The target was Alba, a small DNA/RNA-binding protein. The site addressed by this antibody Fv was a methionine-rich helical face, bordered by a strand and by a loop carrying two lysines.

Target sequence: MAKNDDNKVFIGRKKTMNYVMAAMMVLNDKPVRLLARGRSISLAVDVAEIVMNRFIKGCTYGEIIVGTETITNTDGTSSNVSSMEIEIIPPKK

Starting Fv: VH: QVQLVQSGAEVKKPGASVKVSCKAFGYTFTDDRIHWVRQAPGQGLEWVGWINPDDGDTNYAQKFQGRVTMTRDTSISTAYMELSRLRSDDTAVYYCARGERRTHVLDIWGQGTMVTVSS VL: DIQMTQSPSSVSASVGDRVTIACRASESISLFLNWYQQRPGKAPQLLIYAAEFLESGVPSRFSGSGSGTDFTLTINSLQPEDFATYYCQQIKSSRDTFGGGTKLEIK

Structure prediction before any mutation:
């Protein structure tokens, strides 16, 4: 199926380089959006910086969105967590 | 503890079908893809395809197109691979493996399921 | 499809030796290459991802290098447990392909 999320990388608990690879695969074709919550926000910034400084020089930041999301905990209660989306725009070919 | 546990060995006759299951433990099943990779006796690894448990989307190697069907049941965190019109050269160990959605880094593998196709 | 060629197909070496295994892609795959180790009778295990990065728990005697079309896996100070077959895998295309494997035999 066509994926409205095909430009998104959801930053979770995997190793940094997994997310760097995922971002680079998207950046071959189009801008990527890194999505992160809570403590994963720091990792998302690390991923963006590694991509731009080590692997695909000439990328620029696009839209950066900071906000709050409500999540459901495993015990059924709700929590508010910080969220961030980071857009990276590949260099012109 | 993240792991993938596969169904037991199967013996089939040519022309039959086999359905192998792969149950995921210790992670959110819908976050990652499930790949299927087979290995005939004494041979190398051969990629069969993947399923995205999130939306059920699949991608099959050309060799298996039309004979393989990959499905999943998200309520029990289980992926399935069904191979039809079996031939003797389908005899192999069939592995499932977890792959990151885009990169296909196969970091967790099931124990393998031996499928034997003989007359 | 992208073809992956591994060389050599087999190698015999002694404990303590340095062994290098090569993998060549039919077109550039950037850094999108993984290495797997398969011990006899076992499922494959991820060894190296993104050409050079060790999976958690992999001993530092293993290293990977390369980008584009030419990649190597190096084992420094070979140990008895390294007796296995090694596979590269390209992950650039939507249809993965594995190399043919390199069997490492301990003398």
């Amino acid at each position: 199926m066509a994926k409205n999320d095909d430009n998104k990388v959801f930053i979770g608990r995997k190793k940094t380089m997994n997310y760097v690879m995922a971002a680079m695969m998207v950046l071959n074709d189009k801008p990527v959006r890194l999505l992160a919550r809570g403590r994963s926000i720091s990792l998302a910034v690390d991923v963006a910086e590694i991509v731009m400084n080590r692997f695909i020089k000439g990328c620029t930041y696009g839209e950066i969105i900071v906000g709050t999301e409500t999540i459901t905990n495993t015990d059924g209660t709700s929590s508010n967590v910080s969220s961030m989306e980071i857009e990276i725009i590949p260099p012109k070919k | 503890q993240v792991q993938l546990v596969q169904s037991g060995a199967e013996v089939k006759k040519p022309g039959a079908s086999v359905k192998v299951s792969c149950k995921a433990f210790g992670y959110t099943f819908t976050d990652d893809r499930i790949h299927w990779v087979r290995q005939a006796p004494g041979q190398g690894l051969e990629w069969v395809g993947w399923i995205n448990p999130d939306d059920g989307d699949t991608n099959y190697a050309q060799k298996f197109q039309g004979r393989v069907t990959m499905t999943r049941d998200t309520s029990i965190s289980t992926a399935y691979m069904e191979l039809s019109r079996l031939r003797s050269d389908d005899t192999a160990v069939y592995y499932c493996a977890r792959g990151e959605r885009r990169t296909h880094v196969l970091d967790i593998w099931g124990q393998g399921t031996m499928v034997t196709v003989s007359s | 499809d992208i073809q992956m060629t591994q060389s050599p197909s087999s190698v015999s070496a002694s404990v303590g030796d340095r062994v290098t295994i090569a993998c060549r892609a039919s077109e550039s795959i950037s850094l999108f290459l993984n290495w797997y180790q398969q011990r006899p009778g076992k499922a494959p295990q991820l060894l190296i991802y993104a050409a050079e990065f060790l999976e958690s728990g992999v001993p530092s005697r293993f290293s990977g290098s390369g980008s584009g079309t030419d990649f190597t896996l190096t084992i420094n100070s070979l140990q008895p447990e390294d007796f296995a077959t090694y596979y590269c895998q390209q992950i650039k295309s939507s249809r993965d392909t594995f190399g043919g494997g390199t069997k490492l035999e301990i003398k």

Every structure and outcome described here was computed, and none rests on a measurement of binding. Numbering is sequential along each chain, with no antibody scheme applied. Antibody residues are marked heavy or light, and all others belong to the target.

## Mutant 1

The starting design, as the initial running best, received heavy p.Glu100Gln + light p.Ser56Gly. Heavy Glu100 in CDR-H3 had rested against target Lys14, and light Ser56 in CDR-L2 had grazed Lys15. The mutant was predicted to bind more weakly. Its complex could not be modelled reliably, so the new contacts were unknown. Removing an acid beside a lysine was a plausible cost, but the two mutations were not separated.

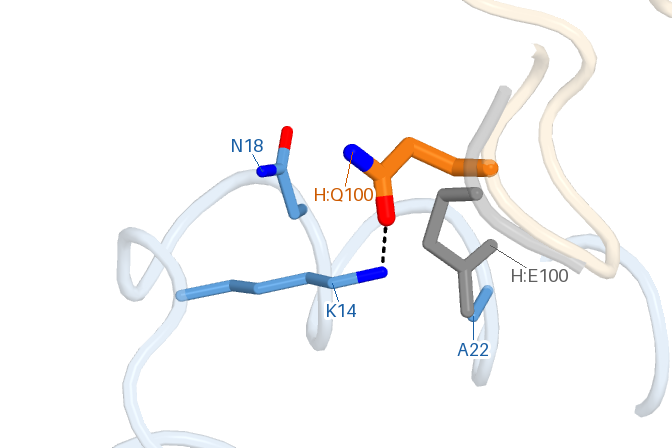
Heavy p.Glu100Gln near target Lys14, Asn18 and Ala22, with the old side chain gray, the new one orange and target residues blue, as in all close-ups. The close-ups each come from a single predicted structure, whose polar contacts are dashed; some don't hold up in repeat predictions, and the text doesn't count them.

## Mutant 2

Light p.Phe53Tyr added a hydroxyl to a CDR-L2 ring that lay on target Met17. The mutation was expected to enhance affinity and entered the running best. The ring stayed on Met17, while heavy Asp107 gained a salt bridge to Lys14 and light Ser56 a hydrogen bond to Lys15. A small shift in pose may have helped, since the ring's own contacts did not explain the gain.

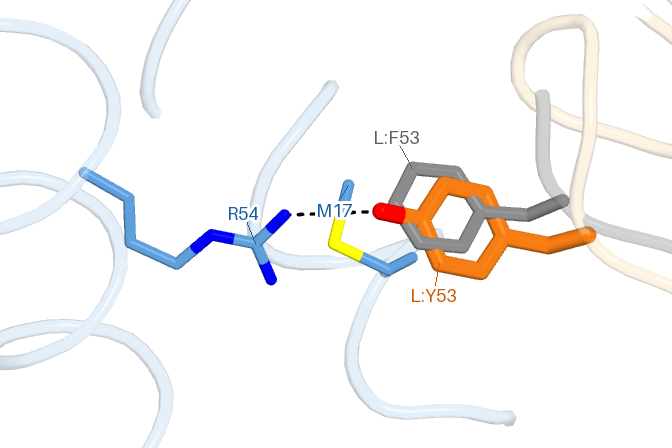
Light p.Phe53Tyr with target Met17 and Arg54.

## Mutant 3

This mutant combined heavy p.Glu100Asp + heavy p.Arg102Tyr + light p.Ser30Gln. Heavy Glu100 had lain against target Lys14 and Asn18. Heavy Arg102, also in CDR-H3, had hydrogen-bonded to the backbone of Asp6 and Lys8 and touched Ala22, Met25 and Val26. Light Ser30 in CDR-L1 had no lasting partner. The combination was predicted to bind far more tightly and became the running best.

Heavy Asp100 formed a salt bridge with Lys14, heavy Tyr102 sat against Val9 and Ala22 while hydrogen-bonding to the Phe10 backbone, and light Gln30 made a hydrogen bond to Asn28. Among other shifts, light Glu55 paired with Lys15 and the positive heavy Arg98 no longer lay close to Lys14, although heavy Asp107 lost its salt bridge. Better-matched polar contacts probably contributed, but no single mutation could take the credit.

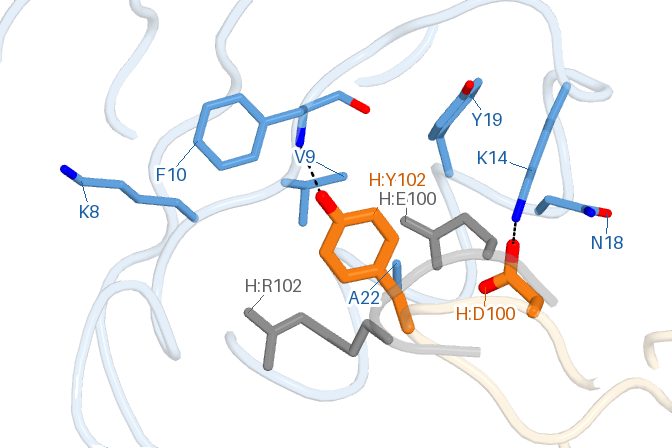
Heavy p.Arg102Tyr + heavy p.Glu100Asp with target residues including Val9, Phe10, Lys14 and Ala22.

## Mutant 4

Light p.Leu31Tyr + light p.Tyr53Lys replaced a CDR-L1 leucine touching target Met21, Met24 and Phe55, and the ring on Met17. The pair was expected to reduce affinity and was dropped. Light Tyr31 kept only Phe55, while light Lys53 still reached Met17 but sat near Arg54. Lost methionine packing, repulsion between positive charges, or both could have been responsible.

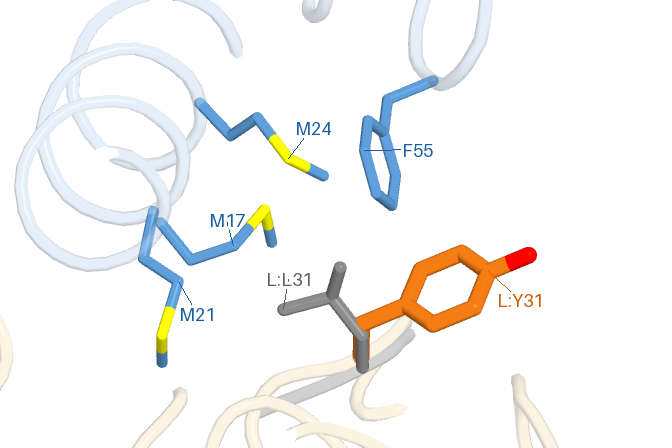
Light p.Leu31Tyr among target Met17, Met21, Met24 and Phe55.

## Mutant 5

In heavy p.Asp57Ile + heavy p.Tyr102Trp, the CDR-H2 aspartate had only brushed target Met1, whereas the tyrosine had engaged Val9, Ala22 and the Phe10 backbone. This mutant was predicted to bind worse than the running best. Heavy Ile57 found no steady partner, and heavy Trp102 lay on Asp6, Ala22 and Val26 without the backbone bond. The larger ring, lacking a hydroxyl, seemed the likelier cause.

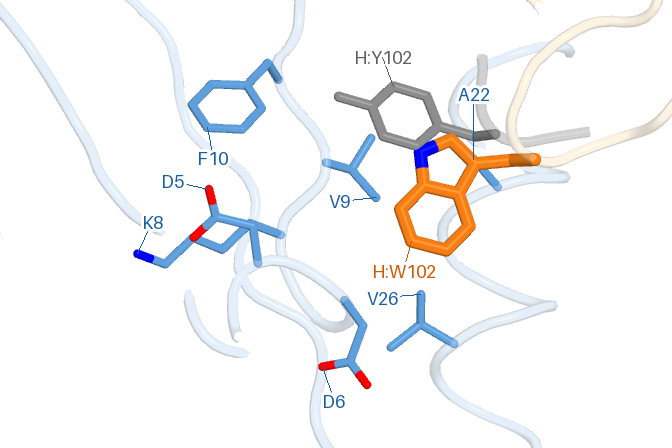
Heavy p.Tyr102Trp with target residues including Asp6, Val9, Phe10, Ala22 and Val26.

## Mutant 6

Light p.Ser56Tyr replaced a serine that hydrogen-bonded to target Lys15. Predicted affinity was essentially unchanged, and the running best stood. The tyrosine merely skimmed Lys15, suggesting that the serine's hydrogen bond had been worth little.

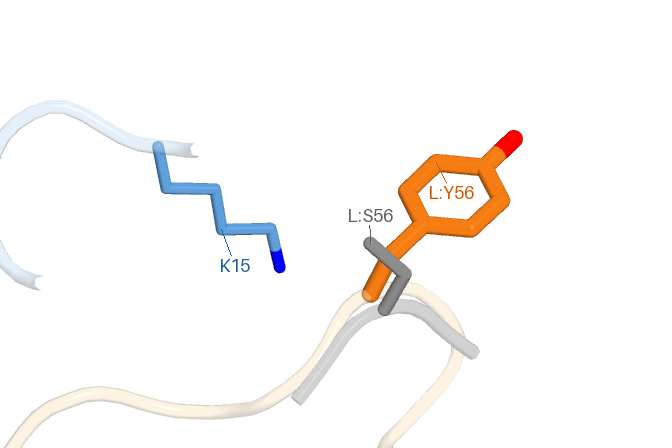
Light p.Ser56Tyr beside target Lys15.

## Mutant 7

The mutations were heavy p.Asp32Arg + heavy p.Tyr102Pro + heavy p.Val105Ile. The CDR-H1 aspartate had formed a salt bridge with target Lys14, the tyrosine had linked the target's strand and helix, and the valine had touched Met21. The mutant was predicted to bind far more weakly. Heavy Arg32 put a like charge beside Lys14, and heavy Pro102 met Ala22 and Met25 but missed the strand. Heavy Ile105 stayed on Met21, while light Glu55 lost its bridge to Lys15. Charge reversal and the lost strand contacts probably both mattered.

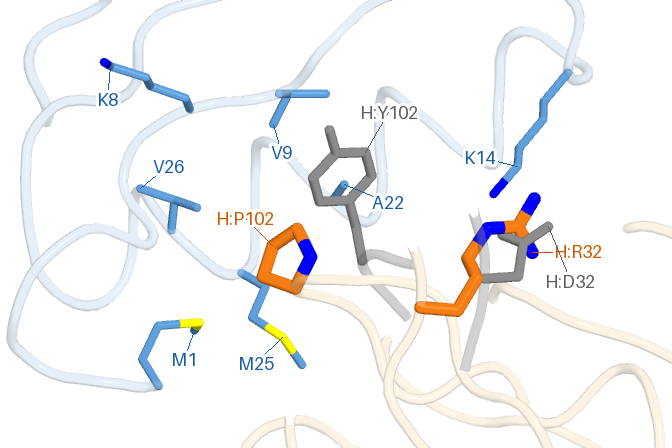
Heavy p.Tyr102Pro + heavy p.Asp32Arg with target residues including Val9, Lys14, Ala22 and Met25.

## Mutant 8

Heavy p.Asp100Leu + light p.Ser56Met exchanged the salt-bridge partner of target Lys14 and the hydrogen-bond partner of Lys15 for nonpolar residues. Together they were expected to reduce affinity. Heavy Leu100 leaned on Lys14 and Asn18 with no charge to offer, and light Met56 hardly reached Lys15. Because light position 56 had already tolerated losing its bond, suspicion fell mainly on the missing acid.

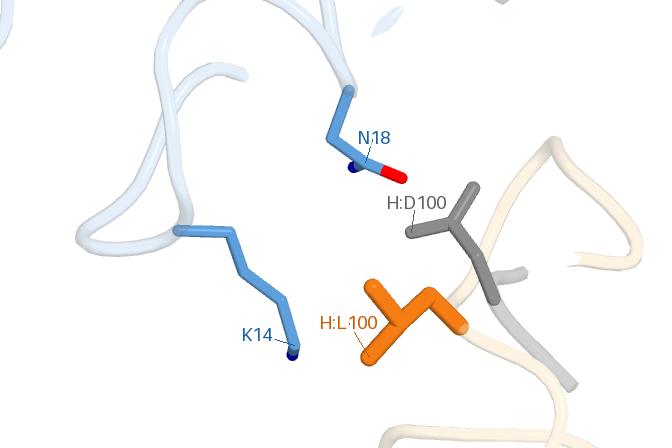
Heavy p.Asp100Leu beside target Lys14 and Asn18.

## Mutant 9

Heavy p.Asp57Glu + light p.Tyr53Phe lengthened an acid that grazed target Met1 and restored the original ring over Met17. The mutant was predicted to bind about as well as the running best and was not adopted. Heavy Glu57 made no stable contact, and light Phe53 remained on Met17. The hydroxyl's earlier benefit may have depended on its surroundings, or the second mutation may have masked its loss.

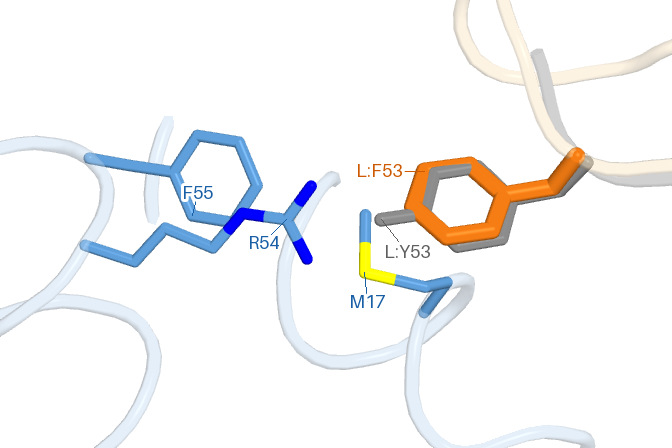
Light p.Tyr53Phe with target Met17, Arg54 and Phe55.

## Mutant 10

Heavy p.Arg101Asp + light p.Gln30Asn altered a CDR-H3 arginine in marginal contact with target Lys14 and the glutamine bonded to Asn28. The result was predicted to bind much worse. Heavy Asp101 only brushed Met1, Lys3 and Lys14, and light Asn30 grazed Met24 with no bond to Asn28. The shorter amide probably fell out of reach, though the charge reversal may also have disturbed CDR-H3.

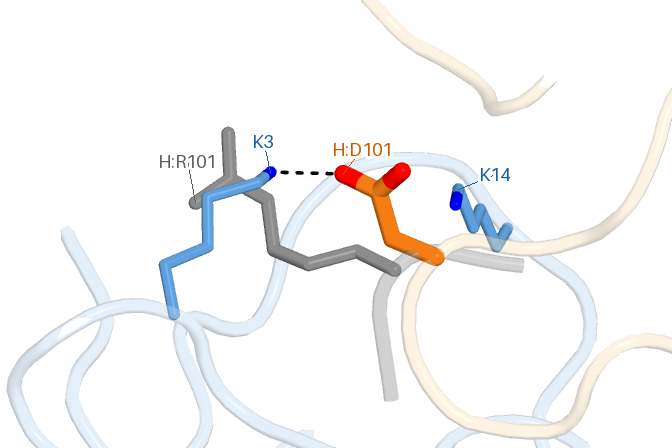
Heavy p.Arg101Asp near target Lys3 and Lys14.

## Mutant 11

Heavy p.Thr103Ser took a methyl group from a CDR-H3 residue nestled against target Met21 and Met25. This was expected to reduce affinity, so the threonine stayed. The serine retained only Met21, and neighbouring heavy Tyr102 lost its bond to the Phe10 backbone. The methyl apparently both supplied packing and helped to position the loop.

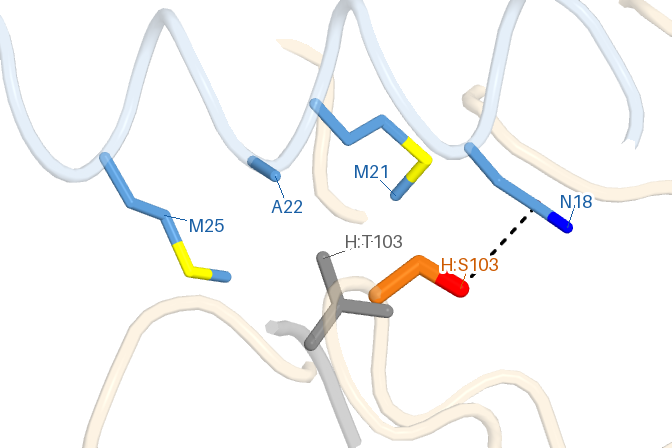
Heavy p.Thr103Ser with target Asn18, Met21, Ala22 and Met25.

## Mutant 12

Light p.Ser56Asp + light p.Asp96Leu changed the serine bonded to target Lys15 and a CDR-L3 aspartate with no persistent target contact. The mutant was predicted to bind more tightly, and both mutations joined the running best. Light Asp56 took over the Lys15 salt bridge from light Glu55, while light Leu96 still had no steady partner. Heavy Asp100 and heavy Thr103 gained hydrogen bonds to Asn18, light Ile91 moved from Met21 to Met25, and heavy Val105 eased off Met21. The new charge pair was a plausible cause, but an indirect effect of the leucine could not be excluded.

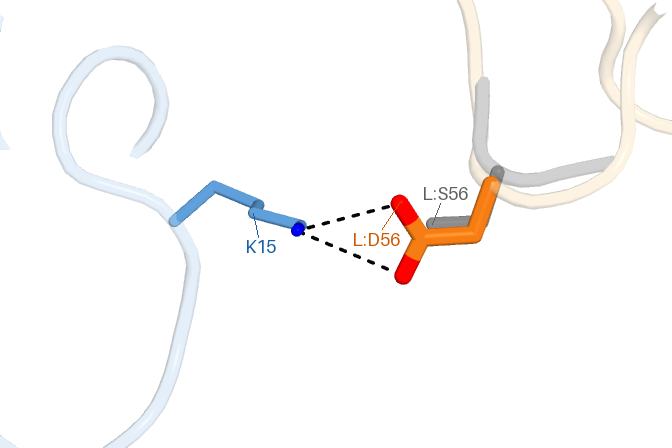
Light p.Ser56Asp beside target Lys15.

## Mutant 13

Heavy p.Tyr102Ala replaced the side chain that contacted target Val9, Ala22 and the Phe10 backbone. The mutant was predicted to bind more weakly than the running best. Alanine reached only Ala22, and heavy Thr103 slipped off Met25. As a lone mutation, it supported a contribution from the tyrosine itself, probably through its reach to the strand.

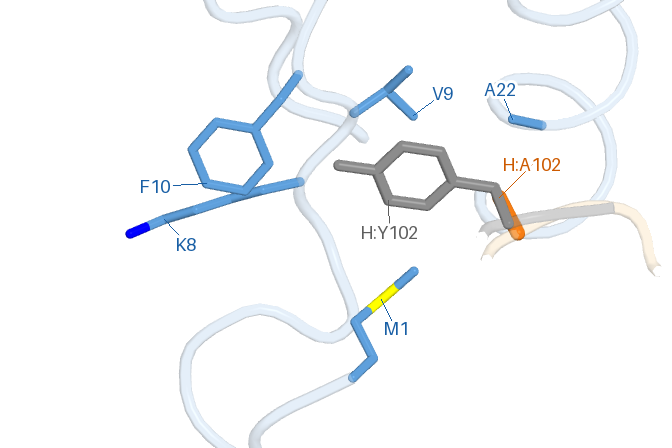
Heavy p.Tyr102Ala with target residues including Val9, Phe10 and Ala22.

## Mutant 14

Next came heavy p.Asp100Gly + light p.Tyr49Val + light p.Ala50Asp. The aspartate had bonded to target Lys14 and Asn18, the framework tyrosine had lightly touched Lys15, Met17, Asn18 and Met21, and the CDR-L2 alanine had sat on Met21. The set was expected to reduce affinity sharply. No trustworthy pose emerged, so explanations stayed tentative: a salt-bridging acid was gone, and a charge had replaced a small residue facing methionine.

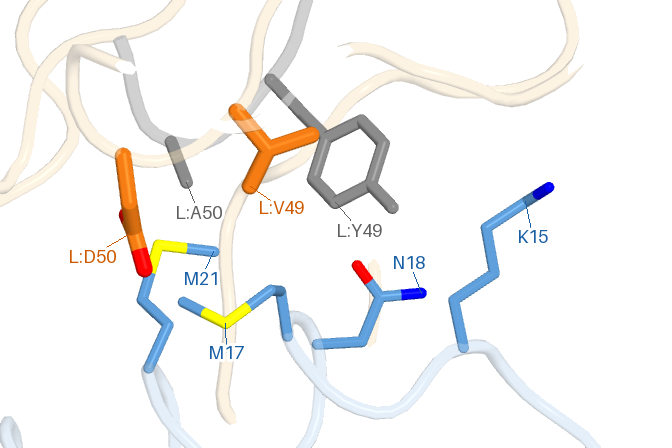
Light p.Tyr49Val + light p.Ala50Asp near target Lys15, Met17, Asn18 and Met21.

## Mutant 15

This mutant carried heavy p.Arg33Lys + light p.Phe32Ser + light p.Tyr53Met. The CDR-H1 arginine had grazed target Met1, the CDR-L1 phenylalanine had covered Met21, Met24 and Met25, and the tyrosine on Met17 had by now gained a hydrogen bond to Arg54. The mutant was predicted to bind far worse. Heavy Lys33 had no steady contact, light Ser32 scarcely met Met21, and light Met53 kept Met17 without the Arg54 bond. Aromatic rings pack well against methionine, so losing the phenylalanine was probably the largest cost, although it was not tested alone.

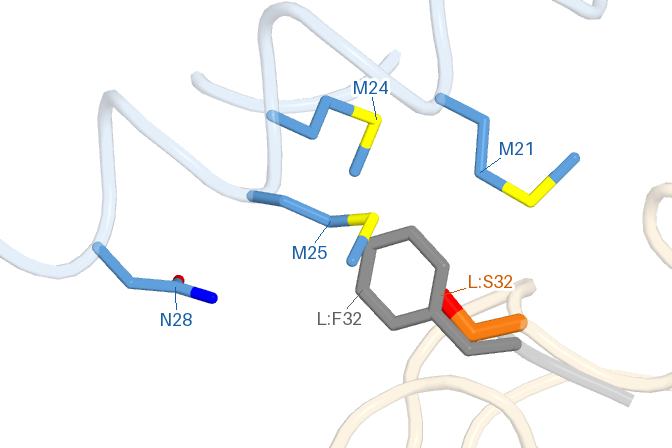
Light p.Phe32Ser with target Met21, Met24, Met25 and Asn28.

## Mutant 16

Heavy p.Tyr102His + heavy p.Thr103Ser + light p.Tyr53Pro revisited three positions. Heavy Tyr102 had engaged target Val9, Phe10 and Ala22, heavy Thr103 had contacted Asn18, Met21, Ala22 and Met25, and light Tyr53 had spanned Met17 and Arg54. These mutations were expected to reduce affinity greatly. The histidine touched Val9, Ala22 and Val26 but bonded to the backbone of Lys8 instead of Phe10. The serine kept only Met21, the proline kept only Met17, and heavy Asp100 lost its bond to Asn18. Several losses probably added up.

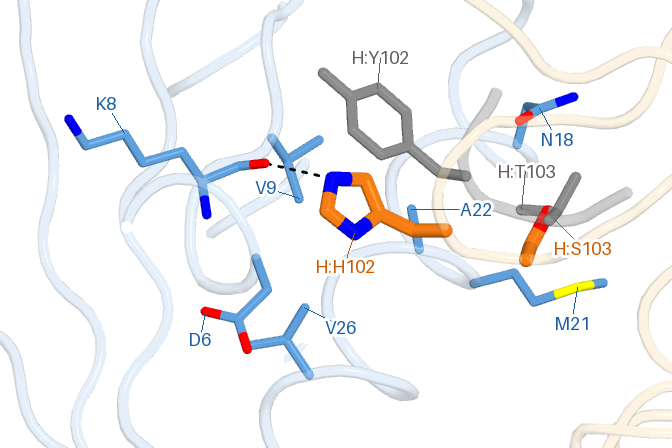
Heavy p.Tyr102His + heavy p.Thr103Ser with target residues including Lys8, Val9, Asn18 and Met21.

## Mutant 17

In heavy p.Thr103Trp + heavy p.Val105Asp + light p.Leu31Met, the threonine had bonded to target Asn18 and fitted against the helix, the valine had skimmed Met21, and the leucine had touched Met21, Met24 and Phe55. The mutant was predicted to bind much more weakly, leaving the running best in place. Its pose was too uncertain to assign contacts. Tryptophan may have been too bulky, and aspartate poorly suited to the methionine surface.

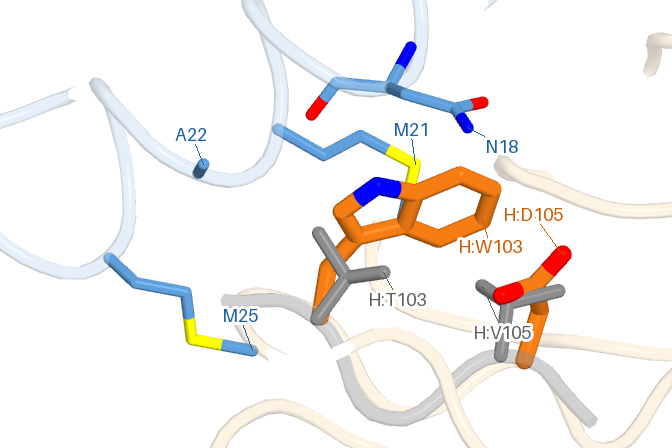
Heavy p.Thr103Trp + heavy p.Val105Asp near target Asn18, Met21, Ala22 and Met25.

## The overall best and the target's preferences

Mutant 12 was the overall best, with a confidently modelled interface, and was predicted to bind far more tightly than the start. It carried heavy p.Glu100Asp + heavy p.Arg102Tyr + light p.Ser30Gln + light p.Phe53Tyr + light p.Ser56Asp + light p.Asp96Leu.

Final Fv: VH: QVQLVQSGAEVKKPGASVKVSCKAFGYTFTDDRIHWVRQAPGQGLEWVGWINPDDGDTNYAQKFQGRVTMTRDTSISTAYMELSRLRSDDTAVYYCARGDRYTHVLDIWGQGTMVTVSS VL: DIQMTQSPSSVSASVGDRVTIACRASESIQLFLNWYQQRPGKAPQLLIYAAEYLEDGVPSRFSGSGSGTDFTLTINSLQPEDFATYYCQQIKSSRLTFGGGTKLEIK

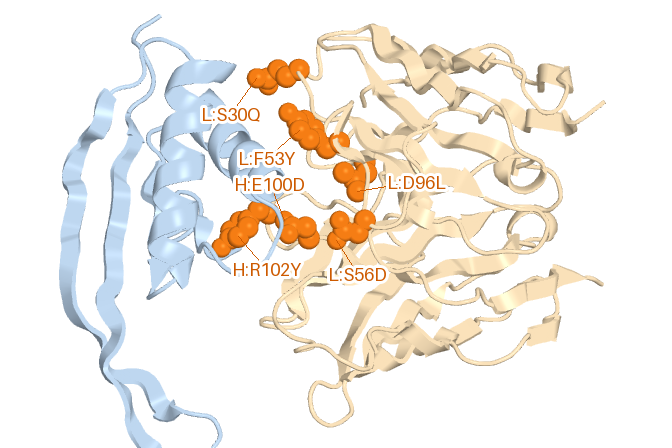
The final complex, with the target pale blue, the antibody pale orange and side chains that differ from the start as orange spheres.

The predictions favored a nonpolar centre over target Met21, Met24 and Met25, supplied by light Leu31, light Phe32, light Ala50, light Ile91 and heavy Thr103, with an aromatic ring at light position 53 on Met17. Single mutations supported threonine over serine at heavy position 103 and tyrosine over alanine at heavy position 102, where no other residue tried bonded to the Phe10 backbone.

Around that centre, they favored acids at heavy positions 32 and 100 for target Lys14, an acid at light position 56 for Lys15, and glutamine at light position 30 to reach Asn28. These preferences came from combined mutations and were less certain. With the same caution, the predictions argued against positive charge near Lys14 or Arg54, acids facing Met21, a small polar residue at light position 32, and large rings at light position 31 or heavy position 103.